# A helical minibinder against an Mrr domain protein

A tryptophan sits on a loop of the target, its broad indole ring neighbored by serines and aspartates and followed by a helix bearing an arginine. The target is a restriction endonuclease type IV Mrr domain-containing protein from Gammaproteobacteria, possibly just one domain of it.

Target sequence: MKKQEAGVKMKMQDLRLFNLVFESDPGWILDFSNRTLSAFFDEELNIDIDDERYQEEGTSKAKRVRCLLKKVDRETALRVLNALWKHKTESMPELAEQSRNDWLALISRLENTDADTATGVKPVQSWRGTDWLSLIADMNEMKTLAPHPRGFRFESWLAELFSTFKLAPRSSFRNTGEQIDGSFRLNDEFYLMEAKWHQNRTPAADLHVFEGKLSTKATWTRGVFISWMGFTDEGLTAFGKGKRVICVSGYDLYHSLNQRIALPDLLDAKLRHAAETGEPYAQFDRLYTLKDKISGTPK

The starting binder, 81 residues long, met it with two helices: MSRRELIDKIFKEPQRAIYLAYHKAKEALNMAIFLDLGDAVEEALKALLKALKKAIKRLHELHDEAVKAEEEYERRKRRRR

All structures here were computed, and every change in binding is a prediction model's judgment of the interface, not a measurement. Each candidate was made by swapping binder residues in the best design so far, then compared with that design.

## Y19K and H63M

Tyr19, on the binder's first helix, lay against the target's Ser24, Leu30, Asp31, Met92 and Leu95, hydrogen bonding to Ser24 and the Leu30 backbone. His63, on the second helix, hydrogen bonded to the target's Arg35.

The model found this candidate less likely to bind and could not place it reliably. A charged lysine probably substitutes poorly for a ring among leucines and methionine, though the loss of the histidine may also have mattered.

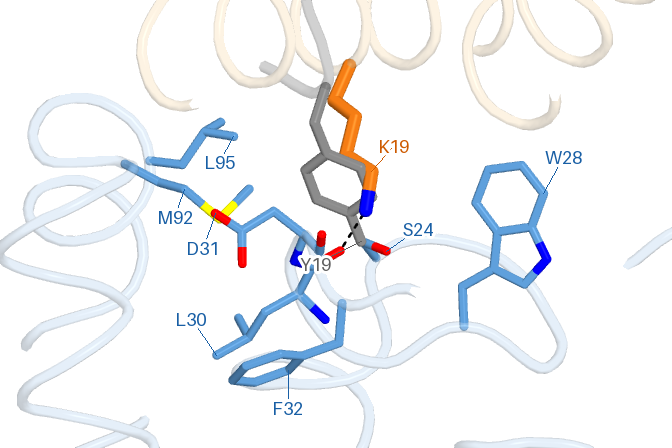
Y19K near the target's Ser24, Leu30, Met92 and Leu95, with the old side chain gray, the new one orange and target residues blue. Each close-up shows one of several predicted models, with close polar atoms joined by dashes; only those that persist from model to model count as bonds in the text.

## M31F and D64H

Met31, on the first helix, rested on the target's Tyr251, Tyr254 and His255. Asp64, on the second, formed a salt bridge with the target's Arg35.

Binding became less likely, by the model. Phe31 kept the methionine's partners, but His64 found no lasting contact, and the binder's His63 also let go of Arg35. Losing hold of that arginine is a plausible cause.

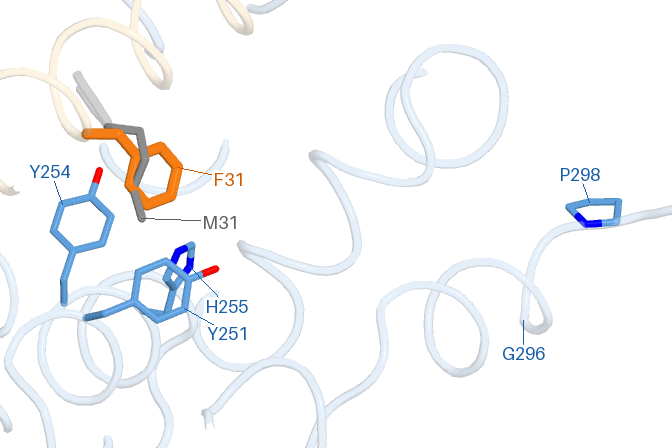
M31F beside the target's Tyr251, Tyr254 and His255.

## Q15M and M31E

Gln15, on the first helix, had no consistent partner, while Met31 occupied the aromatic patch around the target's Tyr251.

This pair was predicted to be more likely to bind and was carried forward. The binder shifted, with Met15 lying against the target's Asp31 and Glu31 only grazing Tyr251. The aromatic patch thus seemed dispensable, although neither swap could be credited alone.

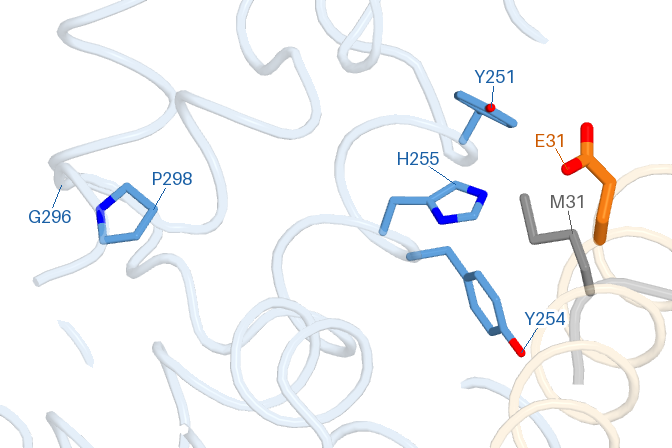
M31E near the target's Tyr251, Tyr254 and His255.

## Y19F, E43K and H60D

Tyr19 now touched the target's Glu23, Leu30, Met92 and Leu95, hydrogen bonding to Trp28 and the Leu30 backbone. On the binder's second helix, Glu43 had no regular contact, and His60 leaned on Trp28 while also bonding to that backbone.

The model rated the candidate more likely to bind, making it the best design so far. In a shifted pose, Phe19 nestled against the target's Ser24, Leu30, Asp31 and Met92, while Lys43 stayed free. Asp60 touched the target's Ser33, hydrogen bonded to the Asn34 backbone and formed a salt bridge with Lys61. A short carboxylate suits such a polar corner, and the ring at 19 may have fitted better without its hydroxyl.

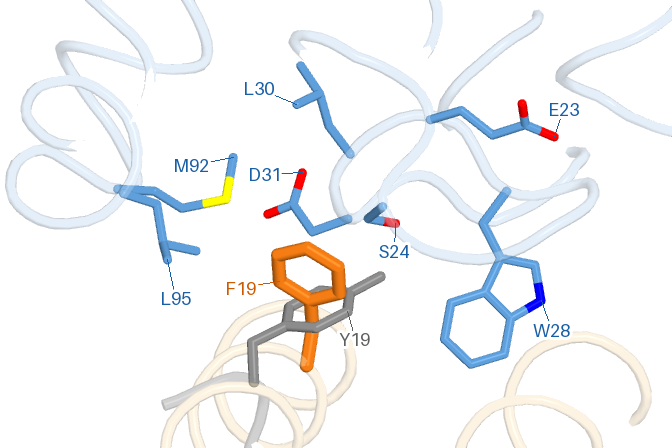
Y19F among the target's Ser24, Trp28, Leu30, Asp31 and Met92.

## R16Y, D60H and V67Y

Arg16, on the first helix, only brushed the target's Asp31 and Ser91. Asp60 held the bridge to the target's Lys61, and Val67, farther along the second helix, touched Arg35.

The resulting candidate was less likely to bind, according to the model. Tyr16 spread over the target's Met92, Pro93 and Leu95, His60 lay along Asp31 to Ser33, and Tyr67 reached Arg35 and Thr36. But the pose moved, and the salt bridges from Asp60 and the binder's Asp8 disappeared. The added ring contacts apparently did not compensate.

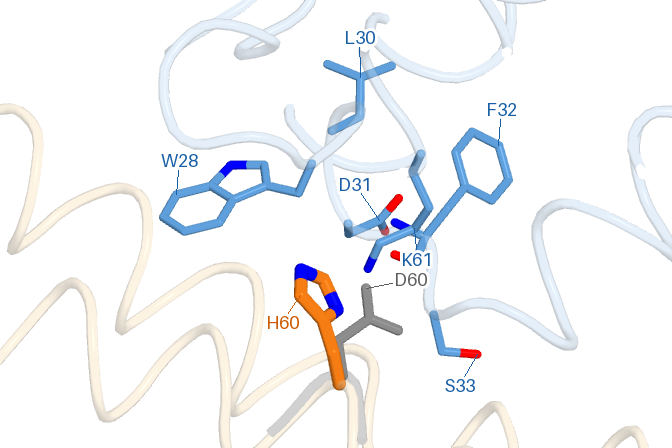
D60H near the target's Asp31, Phe32, Ser33 and Lys61, with the old binder laid onto the new pose.

## I56R and H63K

Ile56, on the second helix, sat against the target's Trp28. His63 hydrogen bonded to the target's Ser33 and rested on Arg35.

By the model, binding was far less likely, and no dependable pose emerged. Arginine may have been too long and polar to replace a compact hydrophobic contact, and lysine would have brought positive charge close to Arg35. Either could have been responsible.

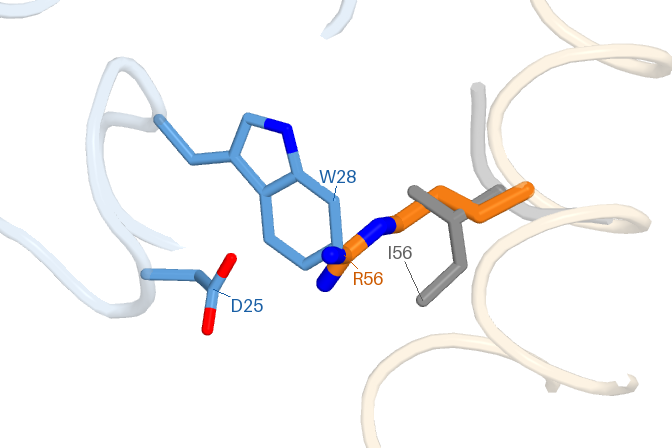
I56R near the target's Asp25 and Trp28, with the variant laid onto the earlier design's pose.

## K50E

Lys50, on the second helix, made no sustained contact with the target.

Reversing its charge made the design more likely to bind in the model, and the swap was kept. Glu50 had no partner either, so the contacts did not explain the gain.

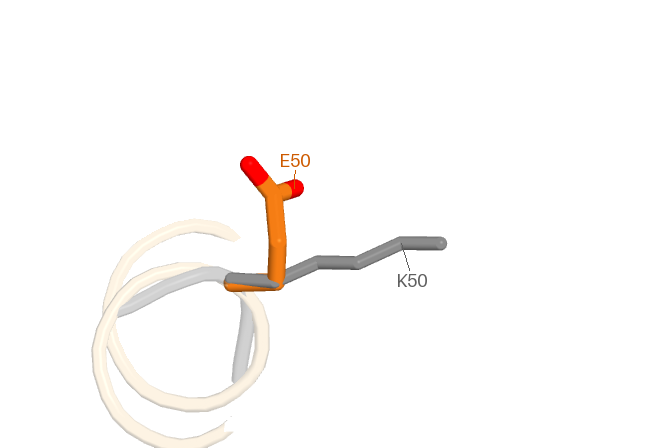
K50E, with the old binder laid onto the new pose and no target residue close enough to draw.

## F19Y

Phe19 was surrounded by the target's Ser24, Trp28, Leu30, Asp31 and Met92.

Restoring tyrosine left the design less likely to bind, by the model. Tyr19 touched Leu95 instead of Trp28 and made no hydrogen bond, while the binder's His23 lost its bond to Ser24. This lone swap showed a preference for phenylalanine, perhaps because the hydroxyl took up room without finding a polar partner.

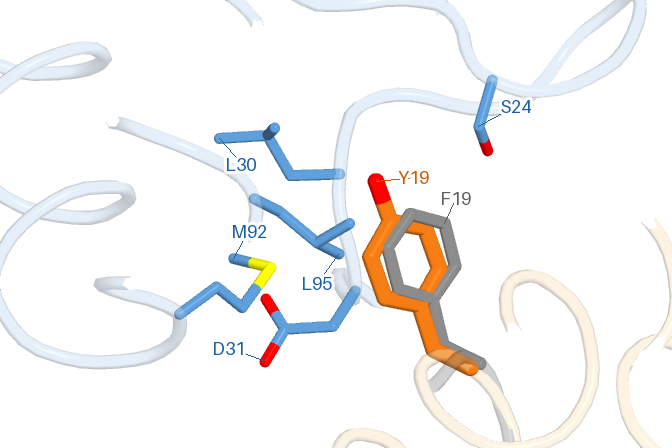
F19Y among the target's Ser24, Leu30, Asp31, Met92 and Leu95, with the old binder laid onto the new pose.

## D8N and K57N

Asp8, early in the first helix, formed a salt bridge with the target's Arg35. Lys57, on the second helix, had no stable contact by this stage.

The model judged this candidate more likely to bind, and it became the best design so far. Asn8 only skimmed the target, but the binder's Asp64 and Glu71 now bridged to Arg35, and Asn57 hydrogen bonded to Trp28. Both the new bond and the arginine's transfer to the second helix may have contributed.

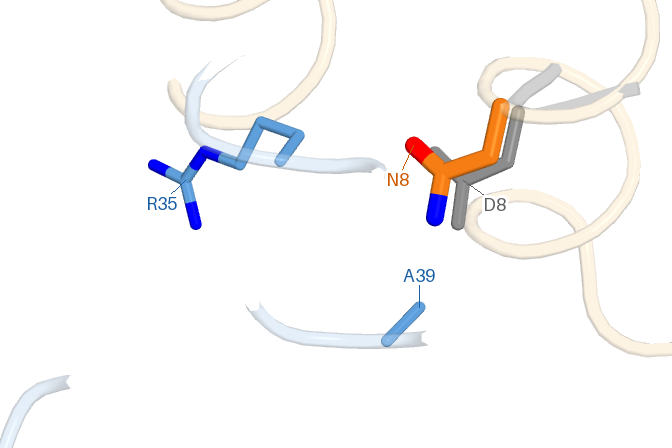
D8N beside the target's Arg35 and Ala39.

## M15Y, I33L and H63Q

Met15 lay on the target's Ser33, and the binder's Ile33, on the first helix, had no regular partner. His63 hydrogen bonded to Ser33 and touched Arg35.

Together these swaps made predicted binding much less likely. Yet Tyr15 covered the target's Asp31 to Ser33 and hydrogen bonded to the Phe32 backbone and Lys61. The Leu33 backbone bonded to the target's Lys143, and Gln63 kept the histidine's partners. The contacts offered no clear reason for the drop.

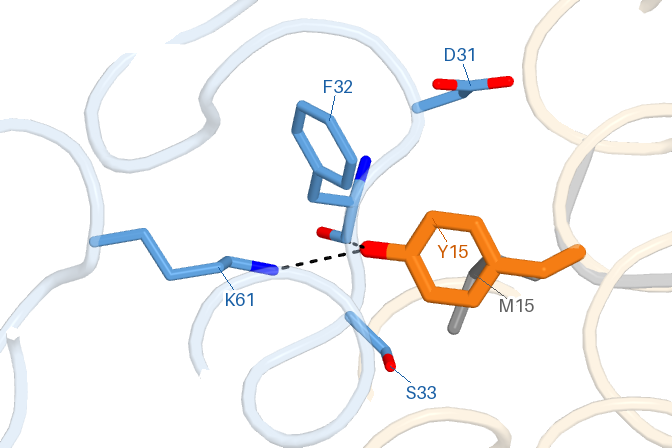
M15Y by the target's Asp31, Phe32, Ser33 and Lys61, with the old binder laid onto the new pose.

## M15R

Met15's only steady contact was with the target's Ser33.

Arginine here made the design far less likely to bind, as modelled. It kept that contact and bonded to the target's Asp31 backbone, but the pose shifted, parting the binder's His23 from its hydrogen bond to Ser24 and loosening Lys53 against Asp25. A long cation may fit poorly here, with the target's Lys61 nearby.

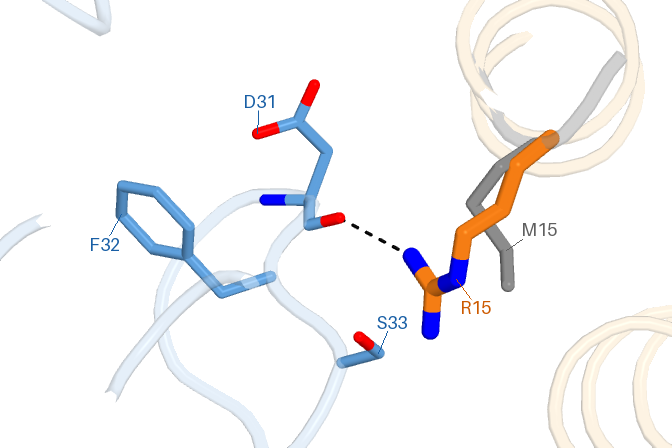
M15R near the target's Asp31, Phe32 and Ser33, with the old binder laid onto the new pose.

## D36N

Asp36, in a binder loop, had no lasting contact with the target.

The predicted likelihood of binding was essentially unchanged, and the swap was not kept. Asn36 was equally unengaged, suggesting that this charge mattered little.

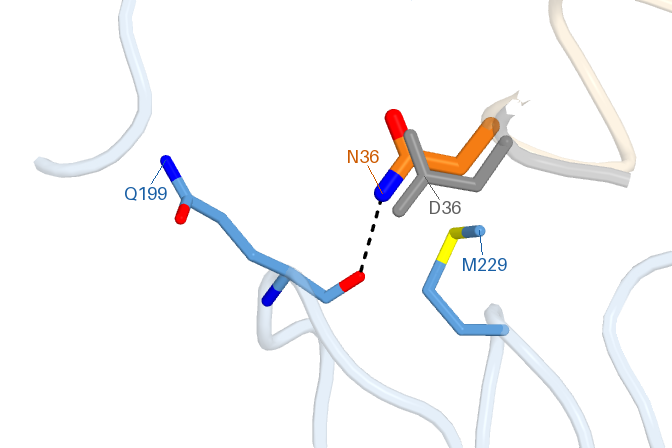
D36N with the target's Gln199 and Met229, with the old binder laid onto the new pose.

## E31K and I56V

The binder's Glu31 no longer had a steady partner, while Ile56 still rested on the target's Trp28.

The model found this candidate about as likely to bind, so the best design so far stood. Lys31 stayed free, and Val56 preserved the tryptophan contact. A smaller branched hydrophobic residue seemed sufficient there.

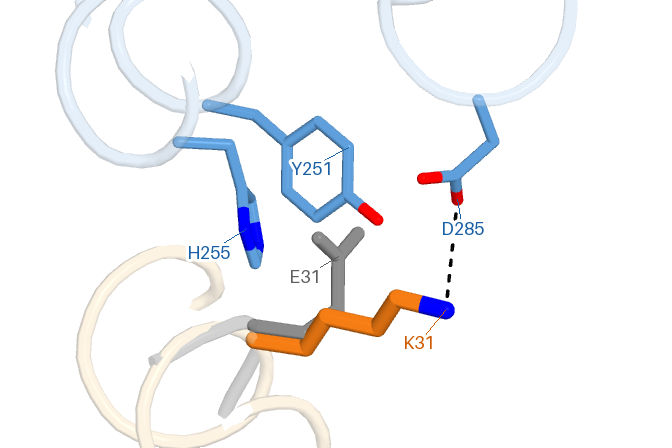
E31K near the target's Tyr251, His255 and Asp285, with the old binder laid onto the new pose.

## E31K and D60E

Glu31 remained unpaired, whereas Asp60 engaged the target's Ser33, Asn34 backbone and Lys61.

This combination was much less likely to bind, by the model. Glu60 retained those contacts and added a bond to the Asn34 side chain, while Lys31 touched the target's Phe190. Since E31K had been tolerated alongside I56V, suspicion fell on the glutamate's extra length, though D60E was not tested alone.

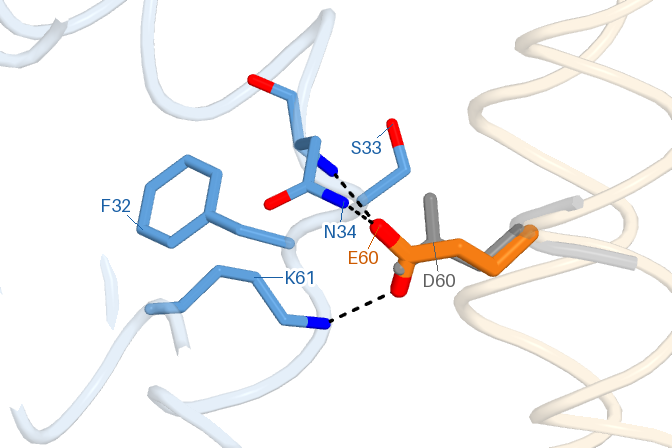
D60E by the target's Ser33, Asn34 and Lys61, with the old binder laid onto the new pose.

## D64E, V67T and E71K

All three residues faced the target's Arg35 from the second helix, Asp64 and Glu71 forming salt bridges and Val67 lying against it.

The model saw little difference in the likelihood of binding, and the swaps were not adopted. Glu64 kept its bridge and Thr67 its contact, while Lys71 disengaged. An acid at 64 appeared to be enough for this flexible arginine.

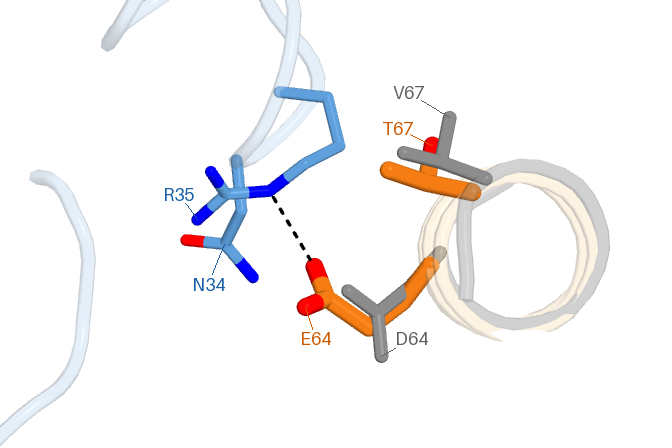
D64E and V67T beside the target's Asn34 and Arg35, with the old binder laid onto the new pose.

## M15N, F19A and N57M

Met15 touched the target's Ser33, Phe19 filled the space among Trp28, Leu30 and Met92, and Asn57 hydrogen bonded to Trp28.

Binding was predicted to be far less likely. The binder moved, Asn15 and Met57 made only glancing contact, and Ala19 reached just the target's Asp31. Removing the ring probably hurt, but the other swaps gave up contacts too.

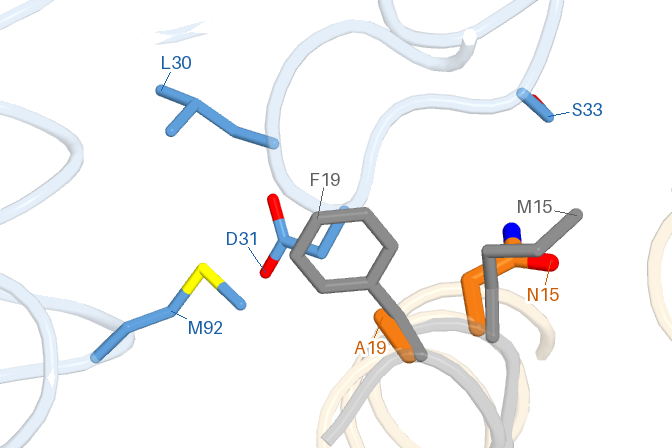
F19A and M15N near the target's Leu30, Asp31, Ser33 and Met92, with the old binder laid onto the new pose.

## Y22H, F34R and K53R

On the first helix, Tyr22 leaned on the target's Trp28, and Phe34 grazed Pro169 and Ser171. Lys53, on the second, lay against Trp28 and formed a salt bridge with the target's Asp25.

The candidate came out less likely to bind in the model. In a shifted pose, His22 touched Asp25 and Trp28, Arg34 had no steady partner, and Arg53 kept Trp28 but lost the bridge. The binder's His23 also lost its bond to Ser24, so weakened polar anchoring may explain the result.

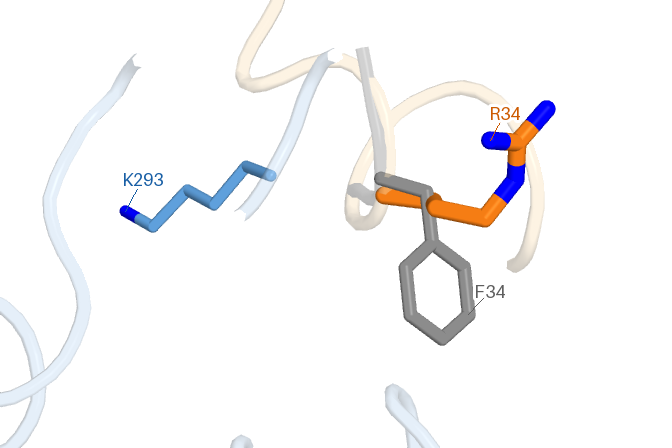
F34R near the target's Lys293, with the old binder laid onto the new pose.

## What this target wants from a binder

The best design overall carried D8N, Q15M, Y19F, M31E, E43K, K50E, K57N and H60D. The model placed it confidently and found it far more likely to bind than the start.

Final sequence: MSRRELINKIFKEPMRAIFLAYHKAKEALNEAIFLDLGDAVEKALKALLEALKKAINRLDELHDEAVKAEEEYERRKRRRR

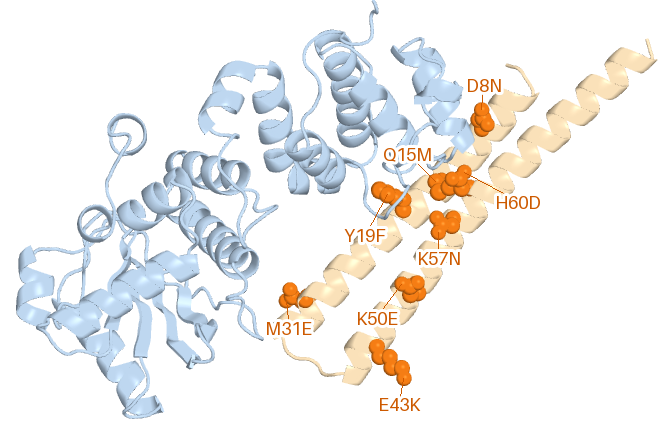
The whole final complex, with the target pale blue, the binder pale orange and side chains that differ from the start as orange spheres.

The predictions favor enclosing the target's Trp28 with phenylalanine at binder position 19, tyrosine at 22, isoleucine or valine at 56, and asparagine at 57 as a hydrogen bond partner. Lysine at 53 adds a salt bridge to the target's Asp25, and histidine at 23 bonds to Ser24.

Along the target's Ser33 to Arg35, they favor methionine at 15, histidine at 63, an acid of either length at 64, and a short aspartate at 60 that also reaches the target's Lys61. Away from the interface, glutamate at 50 was preferred to lysine for reasons unknown, and the patch around the target's Tyr251 could be left uncovered.

The clearest things to avoid, by the model, are arginine at 15 and tyrosine at 19. Evidence from combined swaps also argues against losing the ring at 19, replacing Asp60, or putting long cations at 56 and 63. Several candidates gained contacts yet were predicted to bind less well, so fit appears to matter more here than added contact.